Replacements in a minibinder against Pcc1 from Aeropyrum

The binder covered a surface of the transcription factor Pcc1 formed by the target's N-terminal strand and a neighbouring helical face. All structures and outcomes described here came from a computational model and remain predictions, untested by experiment.

Target sequence: MSYRARLRLCLGTDSEAIYRSLEAEARQRGPSKGVVKLGMDDGCVVLHIRARDLAGLRAITNSFLLLIHASLAAISGSATRGEERGLKDKSPH

Starting 73-residue minibinder: MEEDYIEIDFNKPDSLLVSEESYKDPIQLDLDVNQTFEIEVETKNGVYKYRFTATKPGTFYFDIDKMKAYVVQ

Predicted complex (target, then binder):
Amino acid sequence: MSYRARLRLCLGTDSEAIYRSLEAEARQRGPSKGVVKLGMDDGCVVLHIRARDLAGLRAITNSFLLLIHASLAAISGSATRGEERGLKDKSPH
Amino acid sequence: MEEDYIEIDFNKPDSLLVSEESYKDPIQLDLDVNQTFEIEVETKNGVYKYRFTATKPGTFYFDIDKMKAYVVQ
């Protein structure tokens, strides 16, 4: 019988960009050990993953988590410079 | 339907140290404030549901062999 995973990421305004990135990557990557379906639900990205064993489920899940991490970094790529240490204090005015 | 989630909070780590394999290539998932990550895994042994709501950056890790979620700061 199959193993299933459902991932839901609620990223606010970033959700649509992440969805598009995952859709593009999924089309470039051939299916290997399972099936992945992407969707959007009320501002959240939803992934449904099916695999025949845990090893396949793990591989697909980790692959998508890596893609999400890379996509989030790309969206905020211009913000990765200059944030070195406490140059400013976090005070409410 | 998904009524019972195990909440994972960076301020209350219930994490066990993962095996050596888990340290080789950790995946870092950075979320902004009020962002949520949910995972539900269905196996022949049951359904495992975890919800993670970020209040600060951290590495979320899921050990699918043990069906456990870990947080590494």
């Amino acid at each position: 019988m199959s193993y299933r995973a459902r991932l839901r990421l609620c990223l606010g305004t970033d959700s649509e960009a992440i969805y598009r990135s995952l859709e593009a990557e999924a089309r470039q990557r051939g299916p290997s050990k399972g099936v992945v379906k992407l969707g959007m639900d009320d501002g959240c990205v939803v992934l449904h993953i099916r695999a025949r064993d845990l090893a396949g489920l793990r591989a697909i899940t980790n692959s998508f988590l890596l893609l999400i991490h890379a996509s989030l970094a790309a969206i905020s790529g211009s913000a990765t410079r200059g944030e070195e240490r406490g140059l400013k204090d976090k005070s409410p005015h | 339907m998904e009524e019972d989630y195990i909440e994972i909070d960076f301020n209350k780590p219930d994490s066990l140290l993962v095996s050596e394999e888990s340290y080789k290539d950790p995946i870092q998932l950075d979320l902004d404030v009020n962002q949520t990550f949910e995972i539900e895994v269905e196996t022949k042994n049951g359904v495992y549901k975890y919800r993670f709501t970020a209040t600060k950056p951290g590495t979320f890790y899921f050990d699918i062999d043990k069906m456990k979620a870990y947080v590494v700061q």

In the starting design, the binder's second strand paired with the target's strand, making backbone hydrogen bonds to target R4, R6, R8 and C10. Its first strand lay against target N62, L65 and H69, and one of its loops met target L57 and R58. Each mutant was made from the working design, the best one up to that point, and compared with it. All replacements were in the binder.

Mutant 1. Against the working design, I39V lost on predicted affinity. Binder I39, in the second strand, packed against target L7, and valine still did so. Both side chains suit a strand, but valine is one carbon smaller and probably filled the space beside L7 less completely. A new salt bridge from binder E40 to target R6 did not make up the difference, and isoleucine was kept.

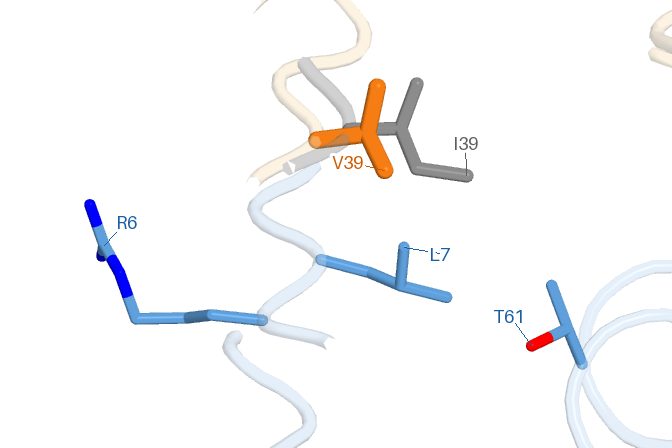
I39V near target R6, L7 and T61, with the old side chain in gray, the new one in orange and target residues in blue. Each close-up shows one of several predicted models, with close polar atoms joined by dashes; the text follows the consensus of the predictions, so the two can differ.

Mutant 2. In the model, I64F seemed to bind more strongly than the working design. The loop isoleucine had rested on target L57 and R58, and phenylalanine extended that contact to target L54 and T61. The broad ring probably covered more of this helical patch, where leucines and the aliphatic part of an arginine offer nonpolar surface. Binder M67 also settled against target L54, and binder E40 paired with target R6. I64F became the working design.

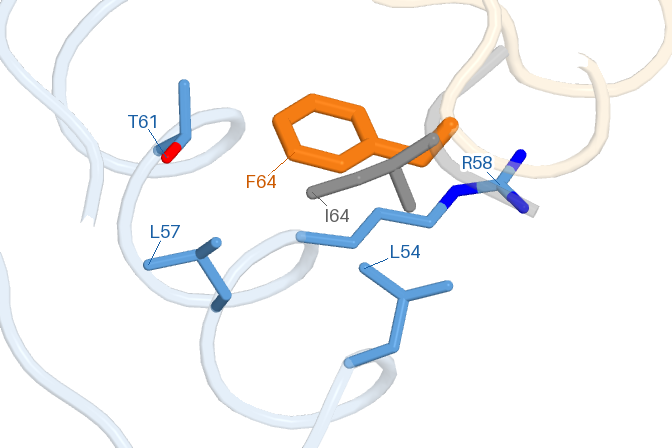
I64F with target L54, L57, R58 and T61.

Mutant 3. Y5N/N34W/F37D/E40Y behaved in the prediction as a severely compromised binder and was dropped. The model could not place it reliably, so its new contacts were unknown. Binder Y5 and E40 had both engaged target R6, N34 had grazed target C10, and F37 had packed against target L7, L9 and L65. Putting a charge among those leucines looked the most costly change, although this mutant alone could not establish that.

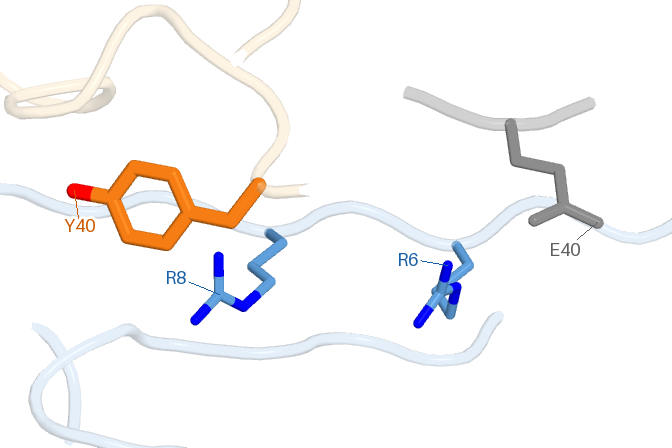
E40Y laid onto the earlier design's pose, beside target R6 and R8.

Mutant 4. Q28L/V41I/T43D/V71K was expected to show far weaker binding than the working design and was not kept. It had no dependable docked position. Binder Q28 had only brushed target L65, V41 had lain loosely by target R4, A5 and L57, and V71 had made no lasting contact. Binder T43 had packed on target Y3, and aspartate suits both a strand and an aromatic neighbour less well, but no single replacement could be blamed.

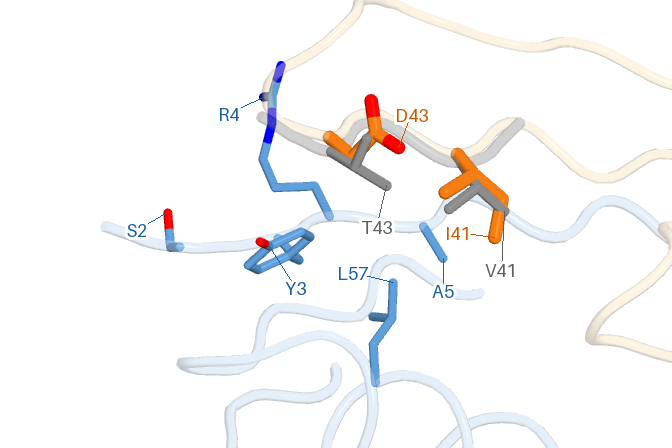
V41I and T43D with target S2, Y3, R4, A5 and L57.

Mutant 5. L29F/F37W/E38L/E42D lost heavily on predicted affinity and was set aside, its placement on the target uncertain. Binder L29 and F37 had both touched target L65, so enlarging them together may have crowded that area. Binder E38 and E42 had made backbone hydrogen bonds to target R8 and R4. Such bonds do not require glutamate, though aspartate favors a strand less and leucine gives up a charge that suits nearby arginines.

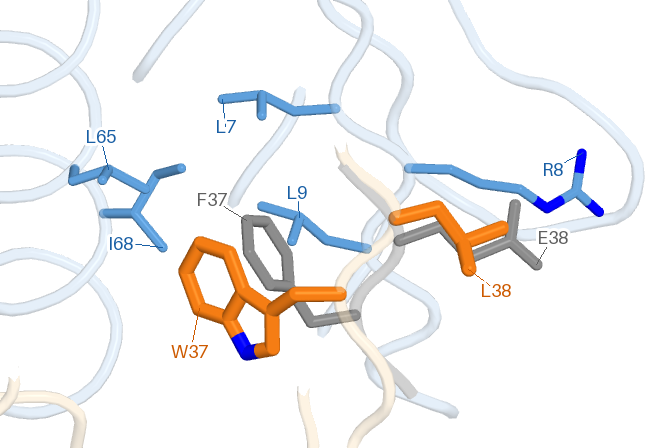
F37W and E38L with target L7, R8, L9, L65 and I68.

Mutant 6. I27S/L31M/N34S/E42K appeared in the model to bind far less strongly than the working design and was discarded. No trustworthy complex emerged. Serine removed most of the side chain that binder I27 had laid on target N62 and L65, while lysine at 42 brought a positive charge opposite target R4. Either could have hurt. Binder L31 and N34 had been only marginal neighbours of target L11 and C10.

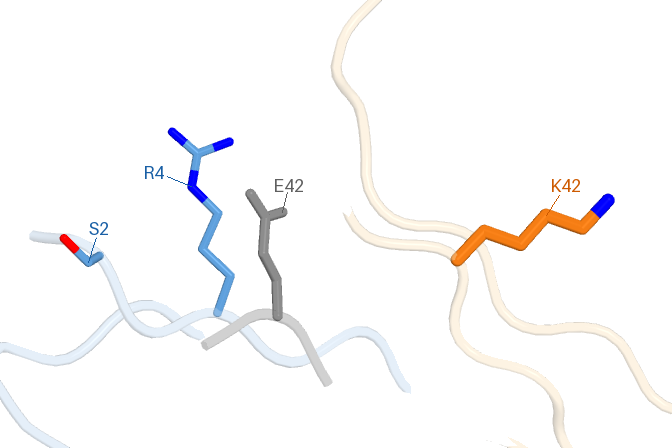
E42K laid onto the earlier design's pose, beside target S2 and R4.

Mutant 7. E40M was modelled as a binder roughly equivalent to the working design. Methionine kept the backbone hydrogen bond to target R6 and packed along the arginine in place of the salt bridge. The binder shifted, gaining a backbone hydrogen bond from its Q28 to target H69 while losing the links from its Y5 to target R6 and its D25 to target R58. These changes apparently balanced, and glutamate stayed.

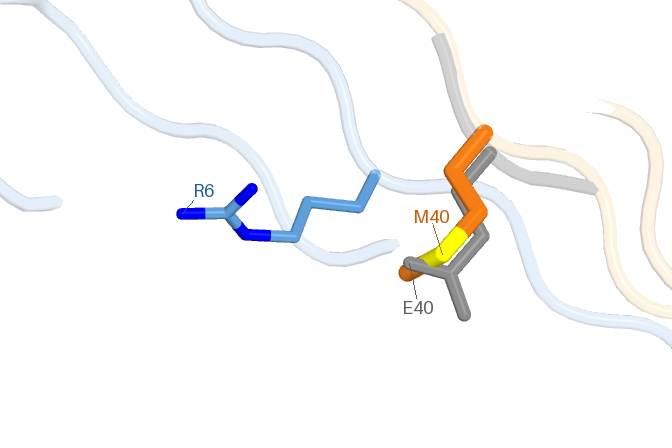
E40M beside target R6.

Mutant 8. F37D was predicted to bind far more weakly than the working design and was not carried forward. The phenylalanine had reached from the binder's second strand to target L7, L9 and L65, and with aspartate the model found no convincing arrangement. Burying a carboxylate among leucines would strip away its water without supplying a partner. This replacement alone was enough to account for the result of mutant 3, though its companions there were not thereby shown to be harmless.

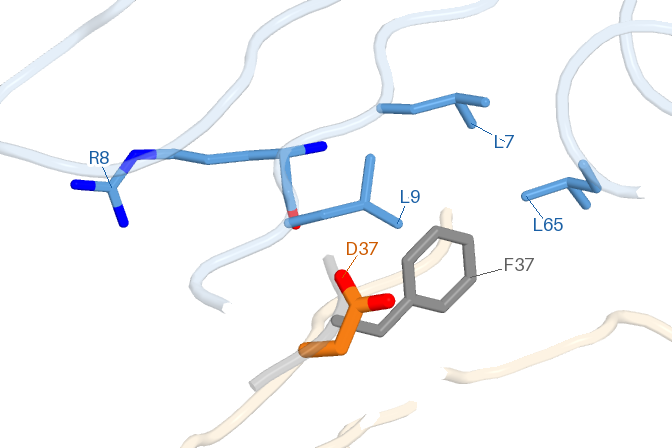
F37D laid onto the earlier design's pose, among target L7, R8, L9 and L65.

Mutant 9. Against the working design, E40Q about tied on predicted affinity. The neutral amide preserved the backbone hydrogen bond to target R6 but gave up the salt bridge. The binder again shifted, and its D25 lost the salt bridge to target R58. Together with E40M, this suggested that the charge at 40 contributed little, as is common for ion pairs exposed to water. The working design was unchanged.

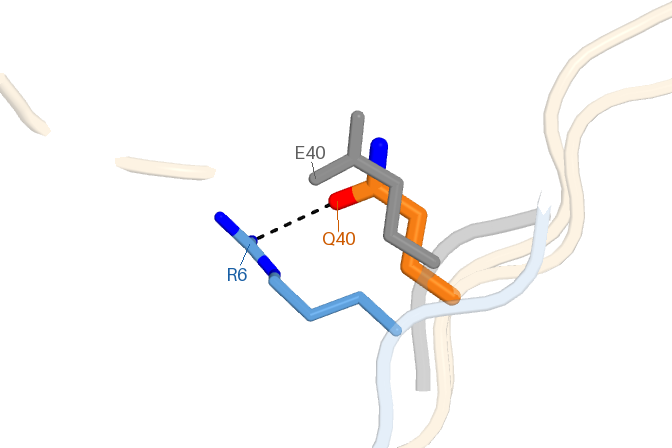
E40Q beside target R6.

Mutant 10. D25E/L31M/F64W/D65F seemed, by computation, to bind less strongly than the working design and was not adopted. Tryptophan at 64 reached the same target residues as phenylalanine. Binder E25 retained only a backbone hydrogen bond to target R58, and binder F65 hardly met it, so the salt bridges from both aspartates were gone. M31 lost the faint contact with target L11. In the shifted complex, binder E42 and K44 picked up target R4 and M1, while binder Y5 let go of target R6. The thinner contact around R58 may have mattered, but was not tested alone.

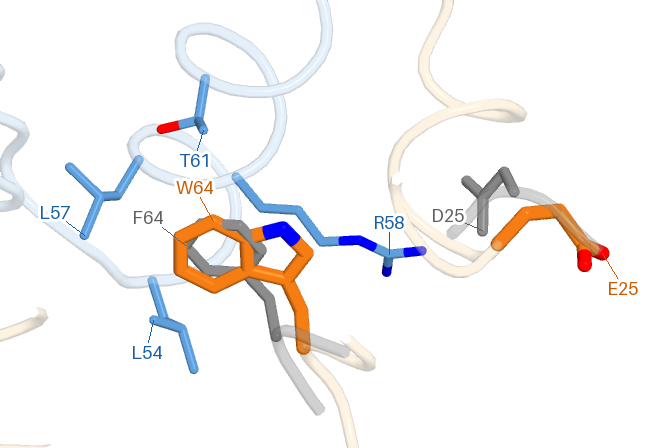
F64W and D25E with target L54, L57, R58 and T61.

Mutant 11. I27N/D30L/V41L/F64L came out of the prediction as a badly compromised binder, with no reliable binding mode, and was dropped. Asparagine put a polar group where binder I27 had packed on target N62 and L65, and leucine removed the ring that had covered target L54, L57, R58 and T61. Binder D30 and V41 had touched the target only lightly. Weakening both helical contacts at once was a plausible cause.

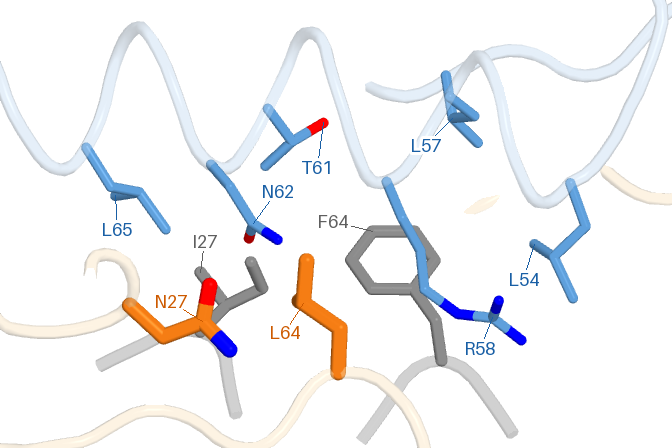
F64L and I27N with target L54, L57, R58, T61, N62 and L65.

Mutant 12. L29Q was expected to show stronger binding than the working design. In the binder's first strand, leucine had packed on target L65, whereas glutamine lay against target L9. Elsewhere, binder F64 lost touch with target L54. Glutamine can pack with its methylene groups while leaving its amide in water, but the contacts did not clearly explain the gain. L29Q was carried into the working design.

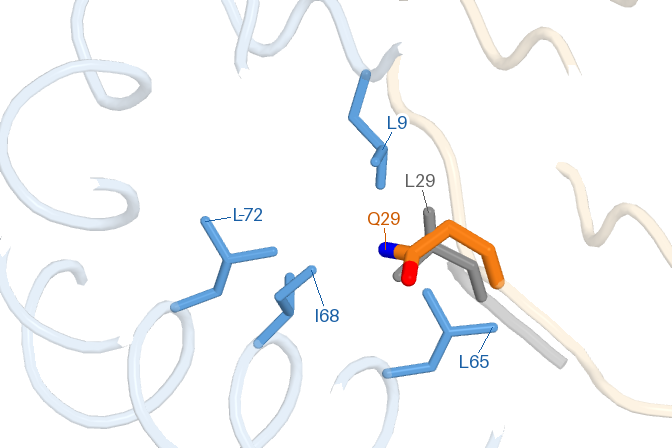
L29Q with target L9, L65, I68 and L72.

Mutant 13. S19L came out about level with the working design on predicted affinity. Neither serine nor leucine at this binder loop position made a persistent contact with the target, so the added nonpolar surface presumably had nothing to bury against. Serine was retained.

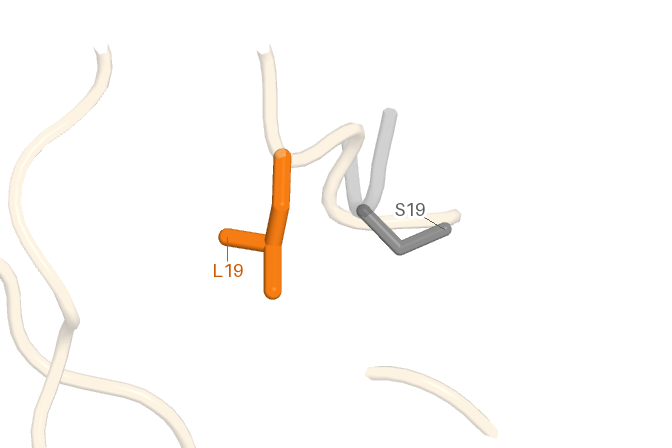
S19L with the old binder laid onto the new pose and no target residue close enough to be drawn.

Mutant 14. Q35W/T36W/E40I/F64P appeared in the model to bind far less strongly than the working design and was set aside. It could not be docked with confidence. Binder Q35 had packed on target L11, while T36 and E40 had paired through their backbones with target C10 and R6. Adjacent tryptophans may have crowded the end of the strand pairing. Proline also removed the ring at 64 from target L57, R58 and T61 and would have constrained that loop. These effects could not be separated.

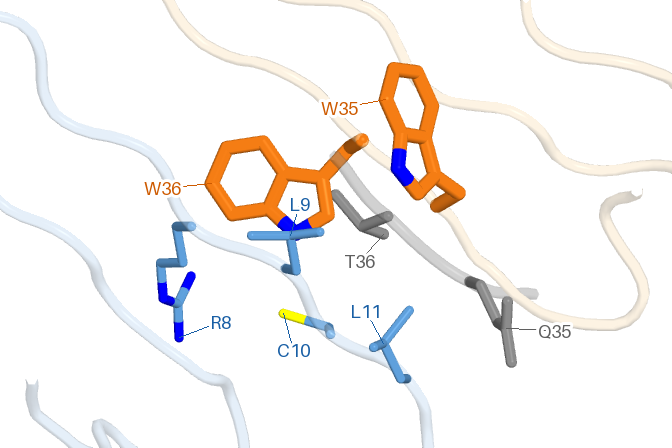
T36W and Q35W laid onto the earlier design's pose, with target R8, L9, C10 and L11.

Mutant 15. E2S/I27V/F37L/Y61F behaved in the prediction as an improved binder and became the working design. Valine at 27 preserved the packing on target T61, N62 and L65. Leucine at 37 kept target L9 but no longer reached L7 or L65, and binder Q29 now touched target L65. Binder positions 2 and 61 made no steady contact before or after. Smaller nonpolar side chains may have let the surfaces settle together, but the contacts left the gain unexplained and no single replacement could be credited.

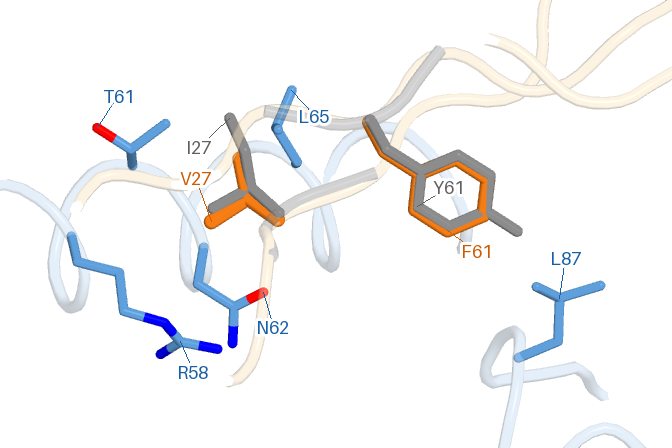
I27V and Y61F with target R58, T61, N62, L65 and L87.

Mutant 16. Y23L/K44P/N45D/K56R was predicted to bind more strongly than the working design, and all its replacements were carried forward. Binder K44, in the loop after the second strand, had only skimmed target Y3, whereas proline packed against it. Proline rings often sit well on aromatic side chains and can stiffen a turn. Binder F64 also regained target L54. Positions 23, 45 and 56 stayed clear of the target, making K44P the likeliest contributor, though it was not isolated.

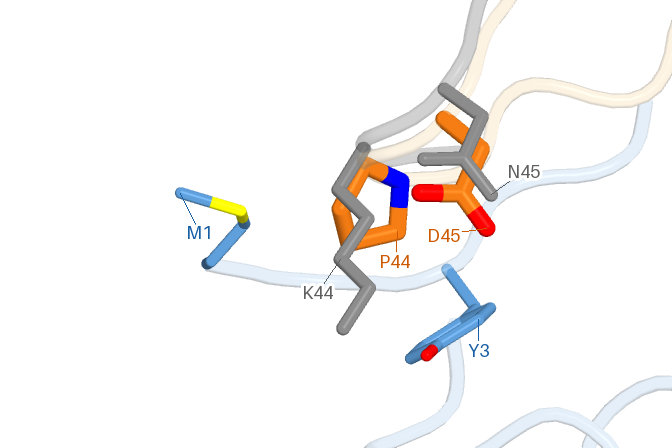
K44P and N45D with target M1 and Y3.

Mutant 17. Against the working design, V27I/Q29L/V41I/T43D lost heavily on predicted affinity and was not kept. I27 touched the same target residues as valine, L29 added target L65 and I68 to L9, I41 packed on target A5, and D43 still met target Y3. Farther along the interface, binder Q35 lost its hydrogen bond to the backbone of target L11, and binder T36 stopped packing on target C10. Extra bulk may have loosened that end of the pairing. The mutant also reversed the favorable L29Q and shared V41I/T43D with mutant 4, so several causes were possible.

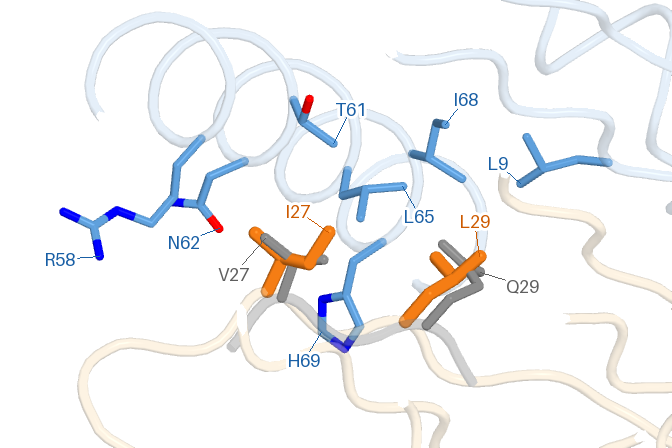
V27I and Q29L with target L9, R58, T61, N62, L65, I68 and H69.

The best design overall was mutant 16, which carried E2S/Y23L/I27V/L29Q/F37L/K44P/N45D/K56R/Y61F/I64F. It was predicted to bind far better than the starting design, with a confidently modelled interface.

Final sequence: MSEDYIEIDFNKPDSLLVSEESLKDPVQQDLDVNQTLEIEVETPDGVYKYRFTATRPGTFFFDFDKMKAYVVQ

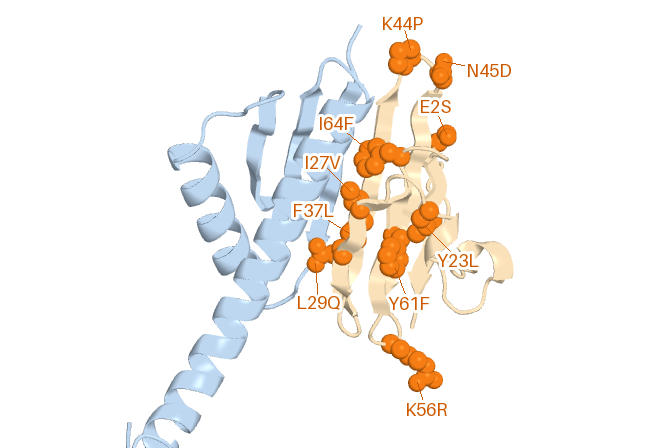
The final complex, with the target in pale blue, the binder in pale orange and side chains that differ from the start as orange spheres.

For this target, the predictions favored a binder strand whose positions 36, 38, 40 and 42 paired through the backbone with target C10, R8, R6 and R4. Along it, they favored isoleucine over valine at 39, against target L7, and a nonpolar side chain at 37, against target L9, where phenylalanine and leucine both served. Position 40 accepted glutamate, glutamine or methionine. The best design closed one end of the pairing with binder Q35 on target L11, and the other with binder T43 and P44 on target Y3.

On the helical face, the predictions favored phenylalanine at binder 64, over target L54, L57, R58 and T61, and a branched nonpolar residue at binder 27, against target T61, N62 and L65. At binder 29, beside target L9, glutamine was preferred to leucine. The clearest thing to avoid was aspartate at 37. Small polar residues at 27, tryptophans at 35 to 37 and the V41I/T43D pair were also suspect, although they appeared only alongside other replacements.